# Replacements in an antibody Fv against ClpS

The target was the ATP-dependent Clp protease adapter protein ClpS from a Nitrospirota bacterium.

Target sequence: MAAITLPDTSFETVGGFREDLAPLYNVVFHNDDATTMEFVVFILVSLYQHEIDSAVRLMYEVHSTGAAVVATLPLEVAELKKDQTHAAARSKRYPLTCTIEPA

Starting Fv, numbered sequentially along each chain: VH: EVQLVESGGGLVQPGGSLRLSCAASGFTFSSYDMSWVRQAPGKGPEWVANIDKDGDETHYVDSVKGRFTISRDNAKNSLYLQMNSLRAEDTAVYYCARLSKKSPVMEYWGQGTLVTVSS VL: DIQMTQSPSSLSASVGDRVTVTCRASEFIIIFVNWYQQKPGKAPKVLIYAAKFLQSGVPSRFSGSGSGTDFTLTISSLQPEDFATYYCQQTDDAPPTFGQGTKLEIK

Predicted complex (target, then binder):
Amino acid sequence: MAAITLPDTSFETVGGFREDLAPLYNVVFHNDDATTMEFVVFILVSLYQHEIDSAVRLMYEVHSTGAAVVATLPLEVAELKKDQTHAAARSKRYPLTCTIEPA
Amino acid sequence: EVQLVESGGGLVQPGGSLRLSCAASGFTFSSYDMSWVRQAPGKGPEWVANIDKDGDETHYVDSVKGRFTISRDNAKNSLYLQMNSLRAEDTAVYYCARLSKKSPVMEYWGQGTLVTVSS
Amino acid sequence: DIQMTQSPSSLSASVGDRVTVTCRASEFIIIFVNWYQQKPGKAPKVLIYAAKFLQSGVPSRFSGSGSGTDFTLTISSLQPEDFATYYCQQTDDAPPTFGQGTKLEIK
Repeated sequence: MAAITLPDTSFETVGGFREDLAPLYNVVFHNDDATTMEFVVFILVSLYQHEIDSAVRLMYEVHSTGAAVVATLPLEVAELKKDQTHAAARSKRYPLTCTIEPA
Repeated sequence: EVQLVESGGGLVQPGGSLRLSCAASGFTFSSYDMSWVRQAPGKGPEWVANIDKDGDETHYVDSVKGRFTISRDNAKNSLYLQMNSLRAEDTAVYYCARLSKKSPVMEYWGQGTLVTVSS
Repeated sequence: DIQMTQSPSSLSASVGDRVTVTCRASEFIIIFVNWYQQKPGKAPKVLIYAAKFLQSGVPSRFSGSGSGTDFTLTISSLQPEDFATYYCQQTDDAPPTFGQGTKLEIK
């Protein structure tokens, strides 16, 4: 990657070149035959901080279309959320699966 | 084919007791939560009780608490409702129902058994 | 307890008509409203769950919609076998409660 010298005031800019280009990843929930609709809404609110209305909309999308993007995050955060989602689901013996893909 | 067959209904006097049974077939009974729902003549259905798939958790409508006991025997594919201290307002057709794994909906219902509480 | 009030209590319609039945909840419902069909002498049969999802094996002429306190069941083109009583049910909060029913009769 070529080094780019920022003009005049760029020295004062925290986060510069690397922070502006951080790649984002989608966290995708997938439908299954055993995870309850209520649990999906609970996870979207408690772990992903969705409001009730958006969590219900996303749950409907997962159920009706088979999958939904529930968050778009930097890779490290997306992987943490994926692991937390799977851990919470498996503690209740639900097969809920989420995956990560480039945004 | 999912089948639920209720039995044990009949005529009983106030204060009496009756035990309803529901024979399940055509599915893995031990994998599903079950419910009793009743319907008085000319009225809509009323939920009575739920039991989870393992028999560990039960819930009742307030009007029957302390009088009715829901139970199951997974080895016999059977659901039960023990009804004690019966009252005239308990008169209804009683249905057993299988709950969905995904949503709290009564997916399948039996044919019902009539309970009449009258002197 | 959440009360479910259906309207109309009865209606008459002809084969081929578009029919709507409404259900109003006494409190806000987040996701769980079900619709059942019941014919005389028979147990109820589920048509719609979670407000809008069609139960497996139910004809596509049935649909559900609504949110909050107002919910609707629609039959897009009425068939002879659709003359029955229809019930809504909330399962969002305990105890689960049914509406009083809407009787759909042949005109």

Every structure and binding outcome here was computed, and none was measured.

## Round 1: VL I31T + F53Y

In the starting design, the first parent, VL I31 lay against target V56 and Y60, and VL F53 against M37, Y60 and H63. I31T + F53Y vs. the parent: predicted far weaker.

The variant could not be placed reliably. Both replacements brought a hydroxyl to largely nonpolar contacts, which may have made burial costly, but their effects could not be separated.

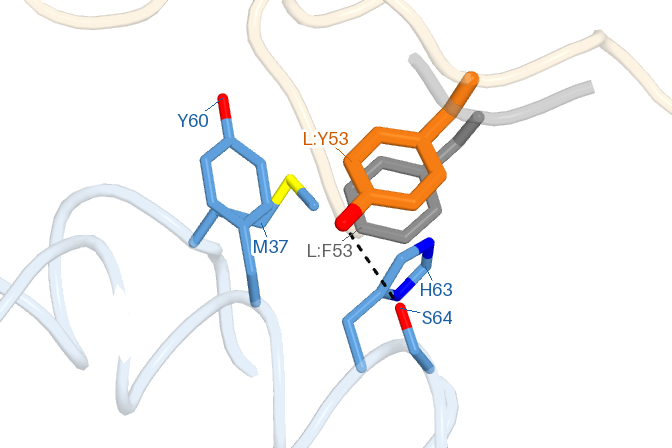
VL F53Y with target M37, Y60, H63 and S64, showing the old side chain in gray, the new in orange and the target's residues in blue. Here and below, any dashes link polar atoms that lie close in one sampled model; only those that persist from model to model count as bonds in the text.

## Round 2: VL I30Y

VL I30, in CDR-L1, touched target I52. When we introduced I30Y, what we saw was far looser predicted binding.

No dependable complex emerged. The tyrosine ring may have been too bulky beside that helix.

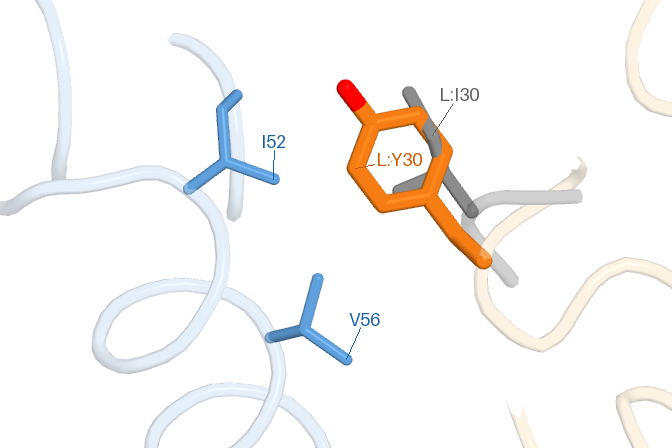
VL I30Y, laid onto the parent's pose, with target I52 and V56.

## Round 3: VL I30D + Y49E

VL I30 met target I52, while framework residue VL Y49 rested on M37 and H63 and hydrogen-bonded to the latter. I30D + Y49E — predicted call: far worse.

The binding geometry was uncertain. Carboxylates are costly to strip of water and probably made poor substitutes for an aliphatic chain and an aromatic ring.

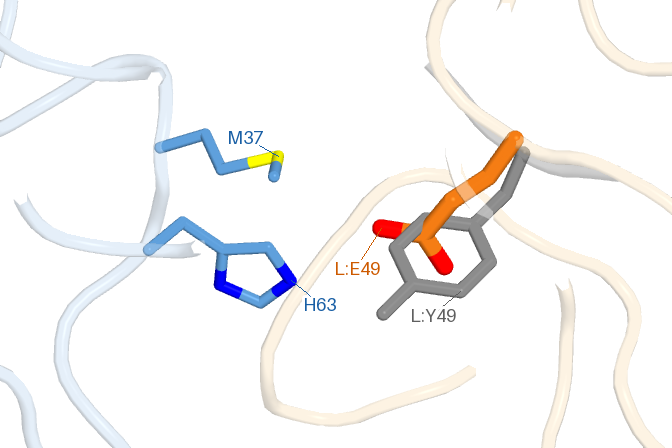
VL Y49E, laid onto the parent's pose, with target M37 and H63.

## Round 4: VH S103Y

VH S103, in CDR-H3, only grazed target M37. S103Y vs. the parent: predicted far weaker.

No trustworthy contacts could be read. A large ring may have displaced neighbouring VH K102, which hydrogen-bonded to target N31 and the backbone of D32, T35 and M37.

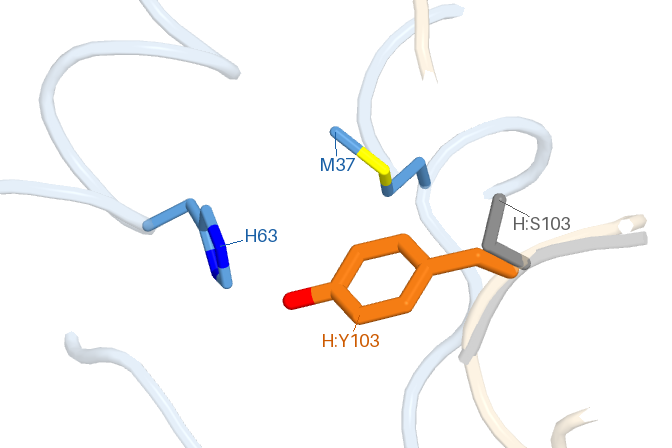
VH S103Y with target M37 and H63.

## Round 5: VL F32G + F53I

VL F32 covered target M37 and E38, and VL F53 met M37, Y60 and H63. With F32G + F53I introduced, we saw far looser modelled binding.

The Fv found no convincing position. Removing both rings probably left target M37 poorly covered, and glycine may also have loosened CDR-L1.

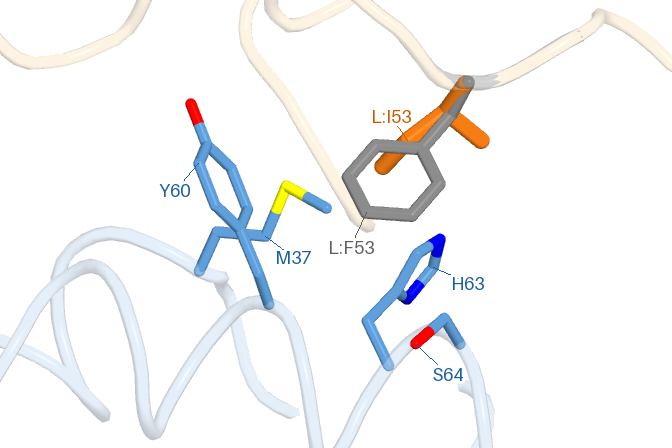
VL F53I, laid onto the parent's pose, with target M37, Y60, H63 and S64.

## Round 6: VL I30V + Y49R

VL I30 contacted target I52, and VL Y49 engaged M37 and H63. I30V + Y49R — predicted call: worse.

The placement was again unreliable. Valine was a conservative change, so trading a ring for a flexible cation seemed the likelier cause, though neither was tested alone.

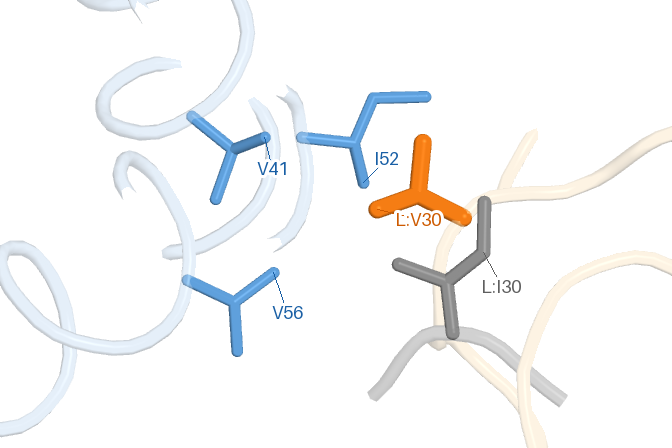
VL I30V with target V41, I52 and V56.

## Round 7: VL F32R + K52V

VL F32 sat against target M37 and E38, and VL K52, in CDR-L2, against Y60. F32R + K52V vs. the parent: predicted weaker.

Arginine could in principle have paired with target E38, but no reliable structure supported that. Losing the ring over M37 was a plausible cost. The starting design remained the parent.

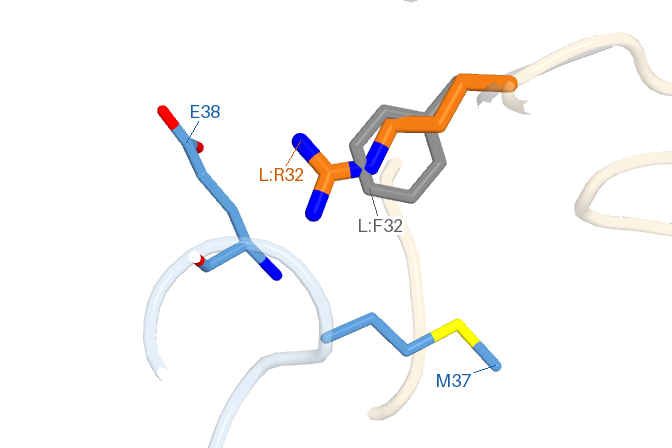
VL F32R, laid onto the parent's pose, with target M37 and E38.

## Round 8: VL I31V

VL I31 touched target V56 and Y60, a helical turn apart. When we introduced I31V, what we saw was tighter predicted binding, and the variant became the parent.

VL V31 kept both contacts. VL F32 now also reached target M59, and VL A50 gained a backbone hydrogen bond to Y60. Trimming one carbon while staying nonpolar and branched may have let the loops settle closer to the helix.

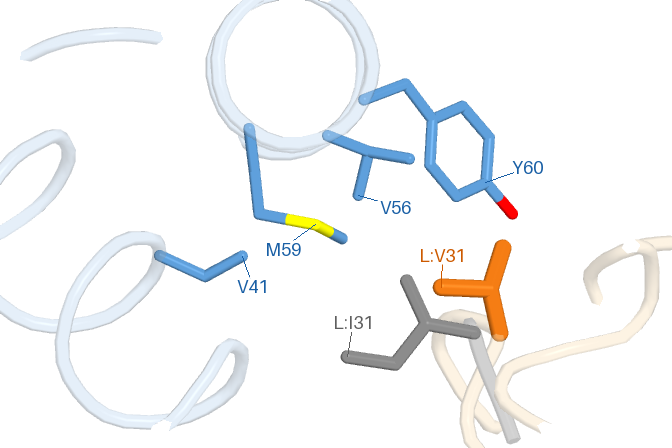
VL I31V with target V41, V56, M59 and Y60.

## Round 9: VL K52M + F53H

VL K52 leaned on target Y60, and VL F53 on M37, Y60 and H63. K52M + F53H — predicted call: worse.

VL M52 still met Y60. VL H53 retained Y60 and H63 and hydrogen-bonded to target S64, but lost M37, while VH K102 regained a contact with target T35. The new polar bond apparently did not repay the lost hydrophobic contact, although K52M may have contributed.

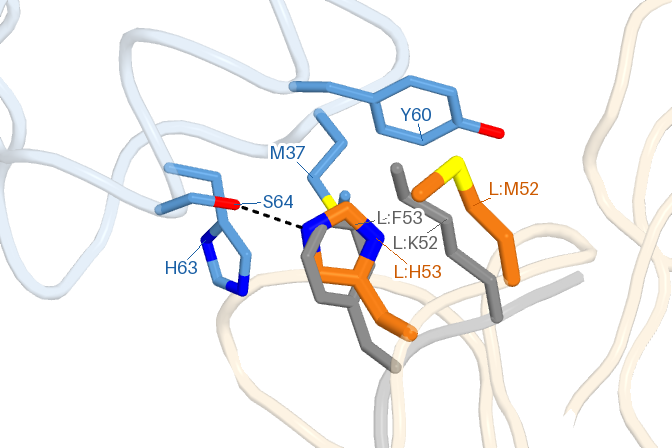
VL K52M + F53H with target M37, Y60, H63 and S64.

## Round 10: VL F32R + A50W

VL F32 contacted target M37, E38 and M59. VL A50 touched M37 and made the backbone hydrogen bond to Y60. Introducing F32R + A50W gave far looser predicted binding.

The complex was too uncertain to interpret. Tryptophan probably overfilled the space that alanine occupied, while arginine again removed a ring from target M37.

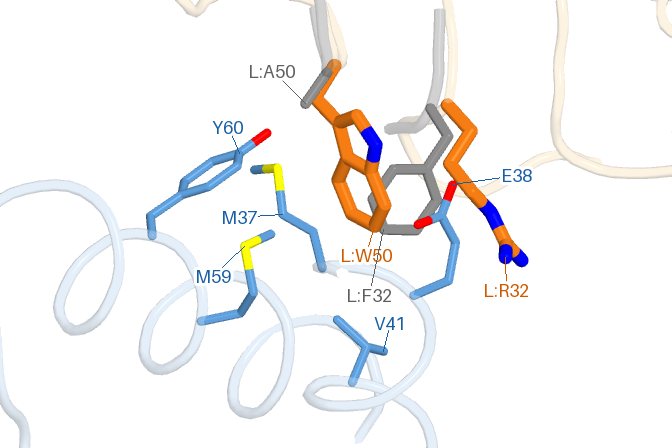
VL F32R + A50W with target M37, E38, V41, M59 and Y60.

## Round 11: VH S31D + VL K52A

VH S31, in CDR-H1, had no lasting target contact, and VL K52 lay along target Y60. S31D + K52A vs. the parent: predicted about equivalent, so neither was kept.

VH D31 stayed unengaged, VL A52 only brushed Y60, and VH K102 picked up target T35. The lysine's contact with Y60 appeared to be worth little, unless the other changes masked its loss.

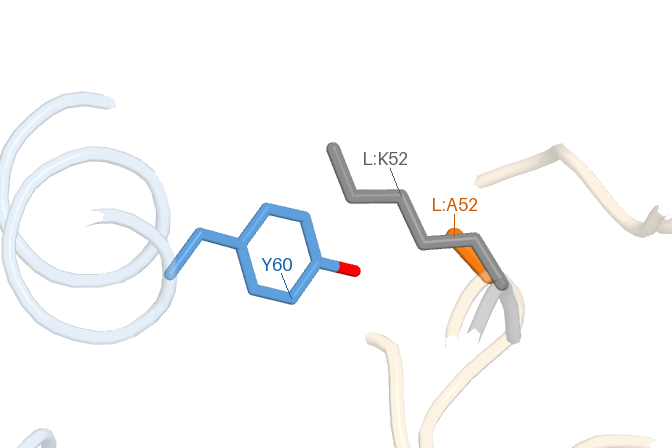
VL K52A with target Y60.

## Round 12: VL F53L + D92H

VL F53 met target M37, Y60 and H63, whereas VL D92, in CDR-L3, had no consistent partner. F53L + D92H — predicted call: better. Both joined I31V in the parent.

VL L53 preserved the ring's contacts, including M37, which histidine had lost, so aromaticity seemed unnecessary there. VL F32 shifted from target M59 to V41, and VL A50 left M37. VL H92 made no stable contact, but removing a negative charge might have eased the approach to an acidic target. Either replacement could have supplied the gain.

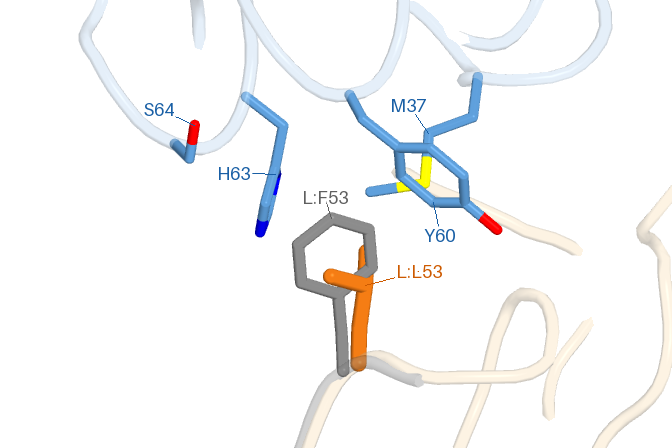
VL F53L with target M37, Y60, H63 and S64.

## Round 13: VL F32A

VL F32 now covered target M37, E38 and V41. When we introduced F32A, what we saw was looser predicted binding.

Alanine held none of those contacts. VH D54 also lost its salt bridge to target R93, VH S103 its hydrogen bond to E38, and VH P104 its contact with E38. This lone replacement suggested that the ring helped seat both chains.

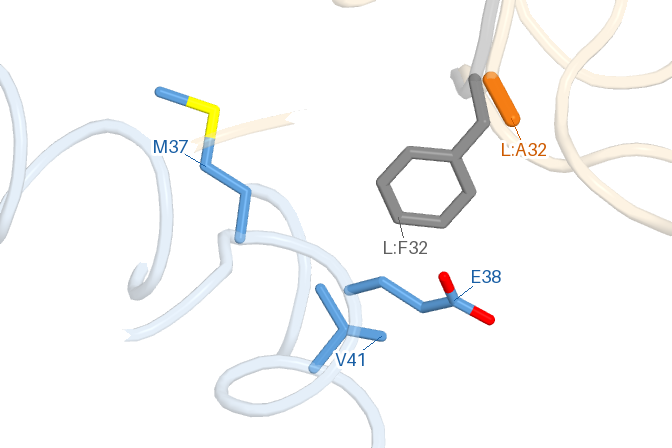
VL F32A with target M37, E38 and V41.

## Round 14: VH S100N + VL K52Q

VH S100, in CDR-H3, made no persistent contact, and VL K52 touched target Y60. S100N + K52Q vs. the parent: predicted stronger. Both were carried forward.

VH N100 remained unengaged, and VL Q52 kept Y60. VH K102 gained a hydrogen bond to target H63 and lost that to the T35 backbone, while VH S103 lost its bond to E38. CDR-H3 seemed to have shifted, but these trades did not clearly explain the gain.

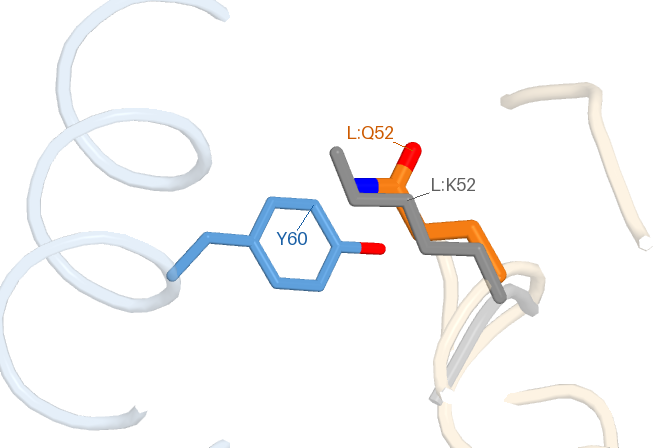
VL K52Q with target Y60.

## Round 15: VH K53P + P104K

VH K53, in CDR-H2, held its positive charge near target R93, and VH P104 had no regular contact in this parent. With K53P + P104K introduced, we saw tighter predicted binding, and both were kept.

VH P53 did not engage the target, and VH K104 only skimmed target T36. Relief of repulsion from R93, the partner of VH D54, was a likely reason, though K53P was never tested alone.

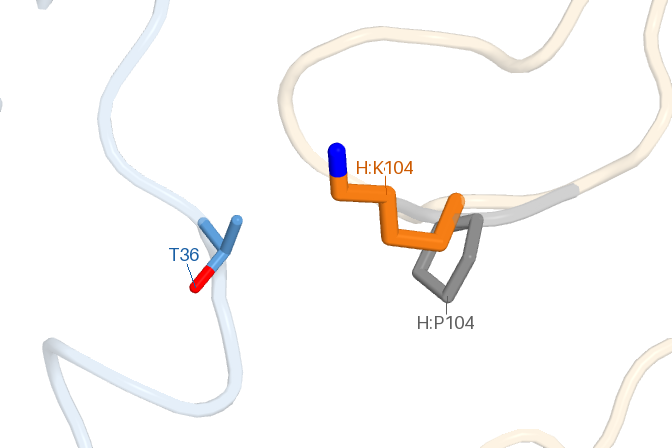
VH P104K with target T36.

## VH K53P + S100N + P104K with VL I31V + K52Q + F53L + D92H

The best design carried these replacements and was predicted to bind far better than the start.

Final sequence: VH: EVQLVESGGGLVQPGGSLRLSCAASGFTFSSYDMSWVRQAPGKGPEWVANIDPDGDETHYVDSVKGRFTISRDNAKNSLYLQMNSLRAEDTAVYYCARLNKKSKVMEYWGQGTLVTVSS VL: DIQMTQSPSSLSASVGDRVTVTCRASEFIIVFVNWYQQKPGKAPKVLIYAAQLLQSGVPSRFSGSGSGTDFTLTISSLQPEDFATYYCQQTHDAPPTFGQGTKLEIK

Its interface was modelled with confidence. VL H92 now hydrogen-bonded to target E38, VL F28 rather than I30 lay against I52, and VL V31 retained only V56.

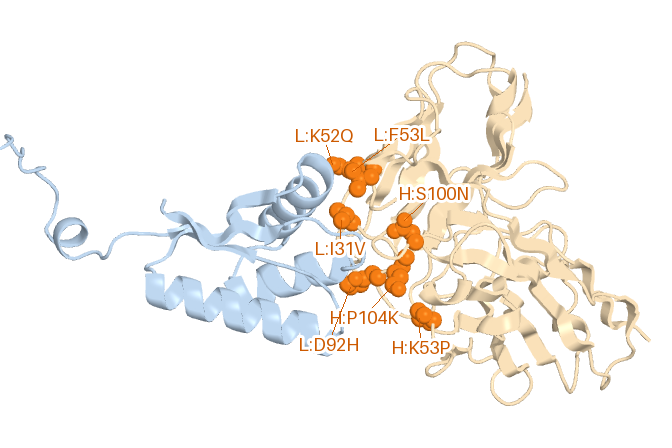
The whole final complex, with the target in pale blue, the binder in pale orange and side chains that differ from the start as orange spheres.

## What the predictions favored

The predictions favored close, mostly nonpolar cover over target M37 and the helix bearing V56, Y60 and H63. That meant phenylalanine at VL 32, a hydrogen-bonding tyrosine at VL 49, a compact valine at VL 31 and a hydrophobe that reached M37, such as leucine, at VL 53. VL 50 stayed small, while VL 52 seemed more tolerant. Of these preferences, only those at VL 31 and 32 were isolated by single replacements.

The target's loops were met by polar side chains. VH K102, never replaced, hydrogen-bonded to target N31 and the D32 backbone as well as to helical H63 and the M37 backbone. VH K101 lay against A34, and VH D54 paired with R93, with no lysine left at VH 53.

The predictions disfavored bulky rings at VL 30 and VH 103, and loss of the ring at VL 32. On the weaker evidence of paired replacements, they also disfavored bulk at VL 50, charge at VL 49 and polar groups at VL 31 or 53.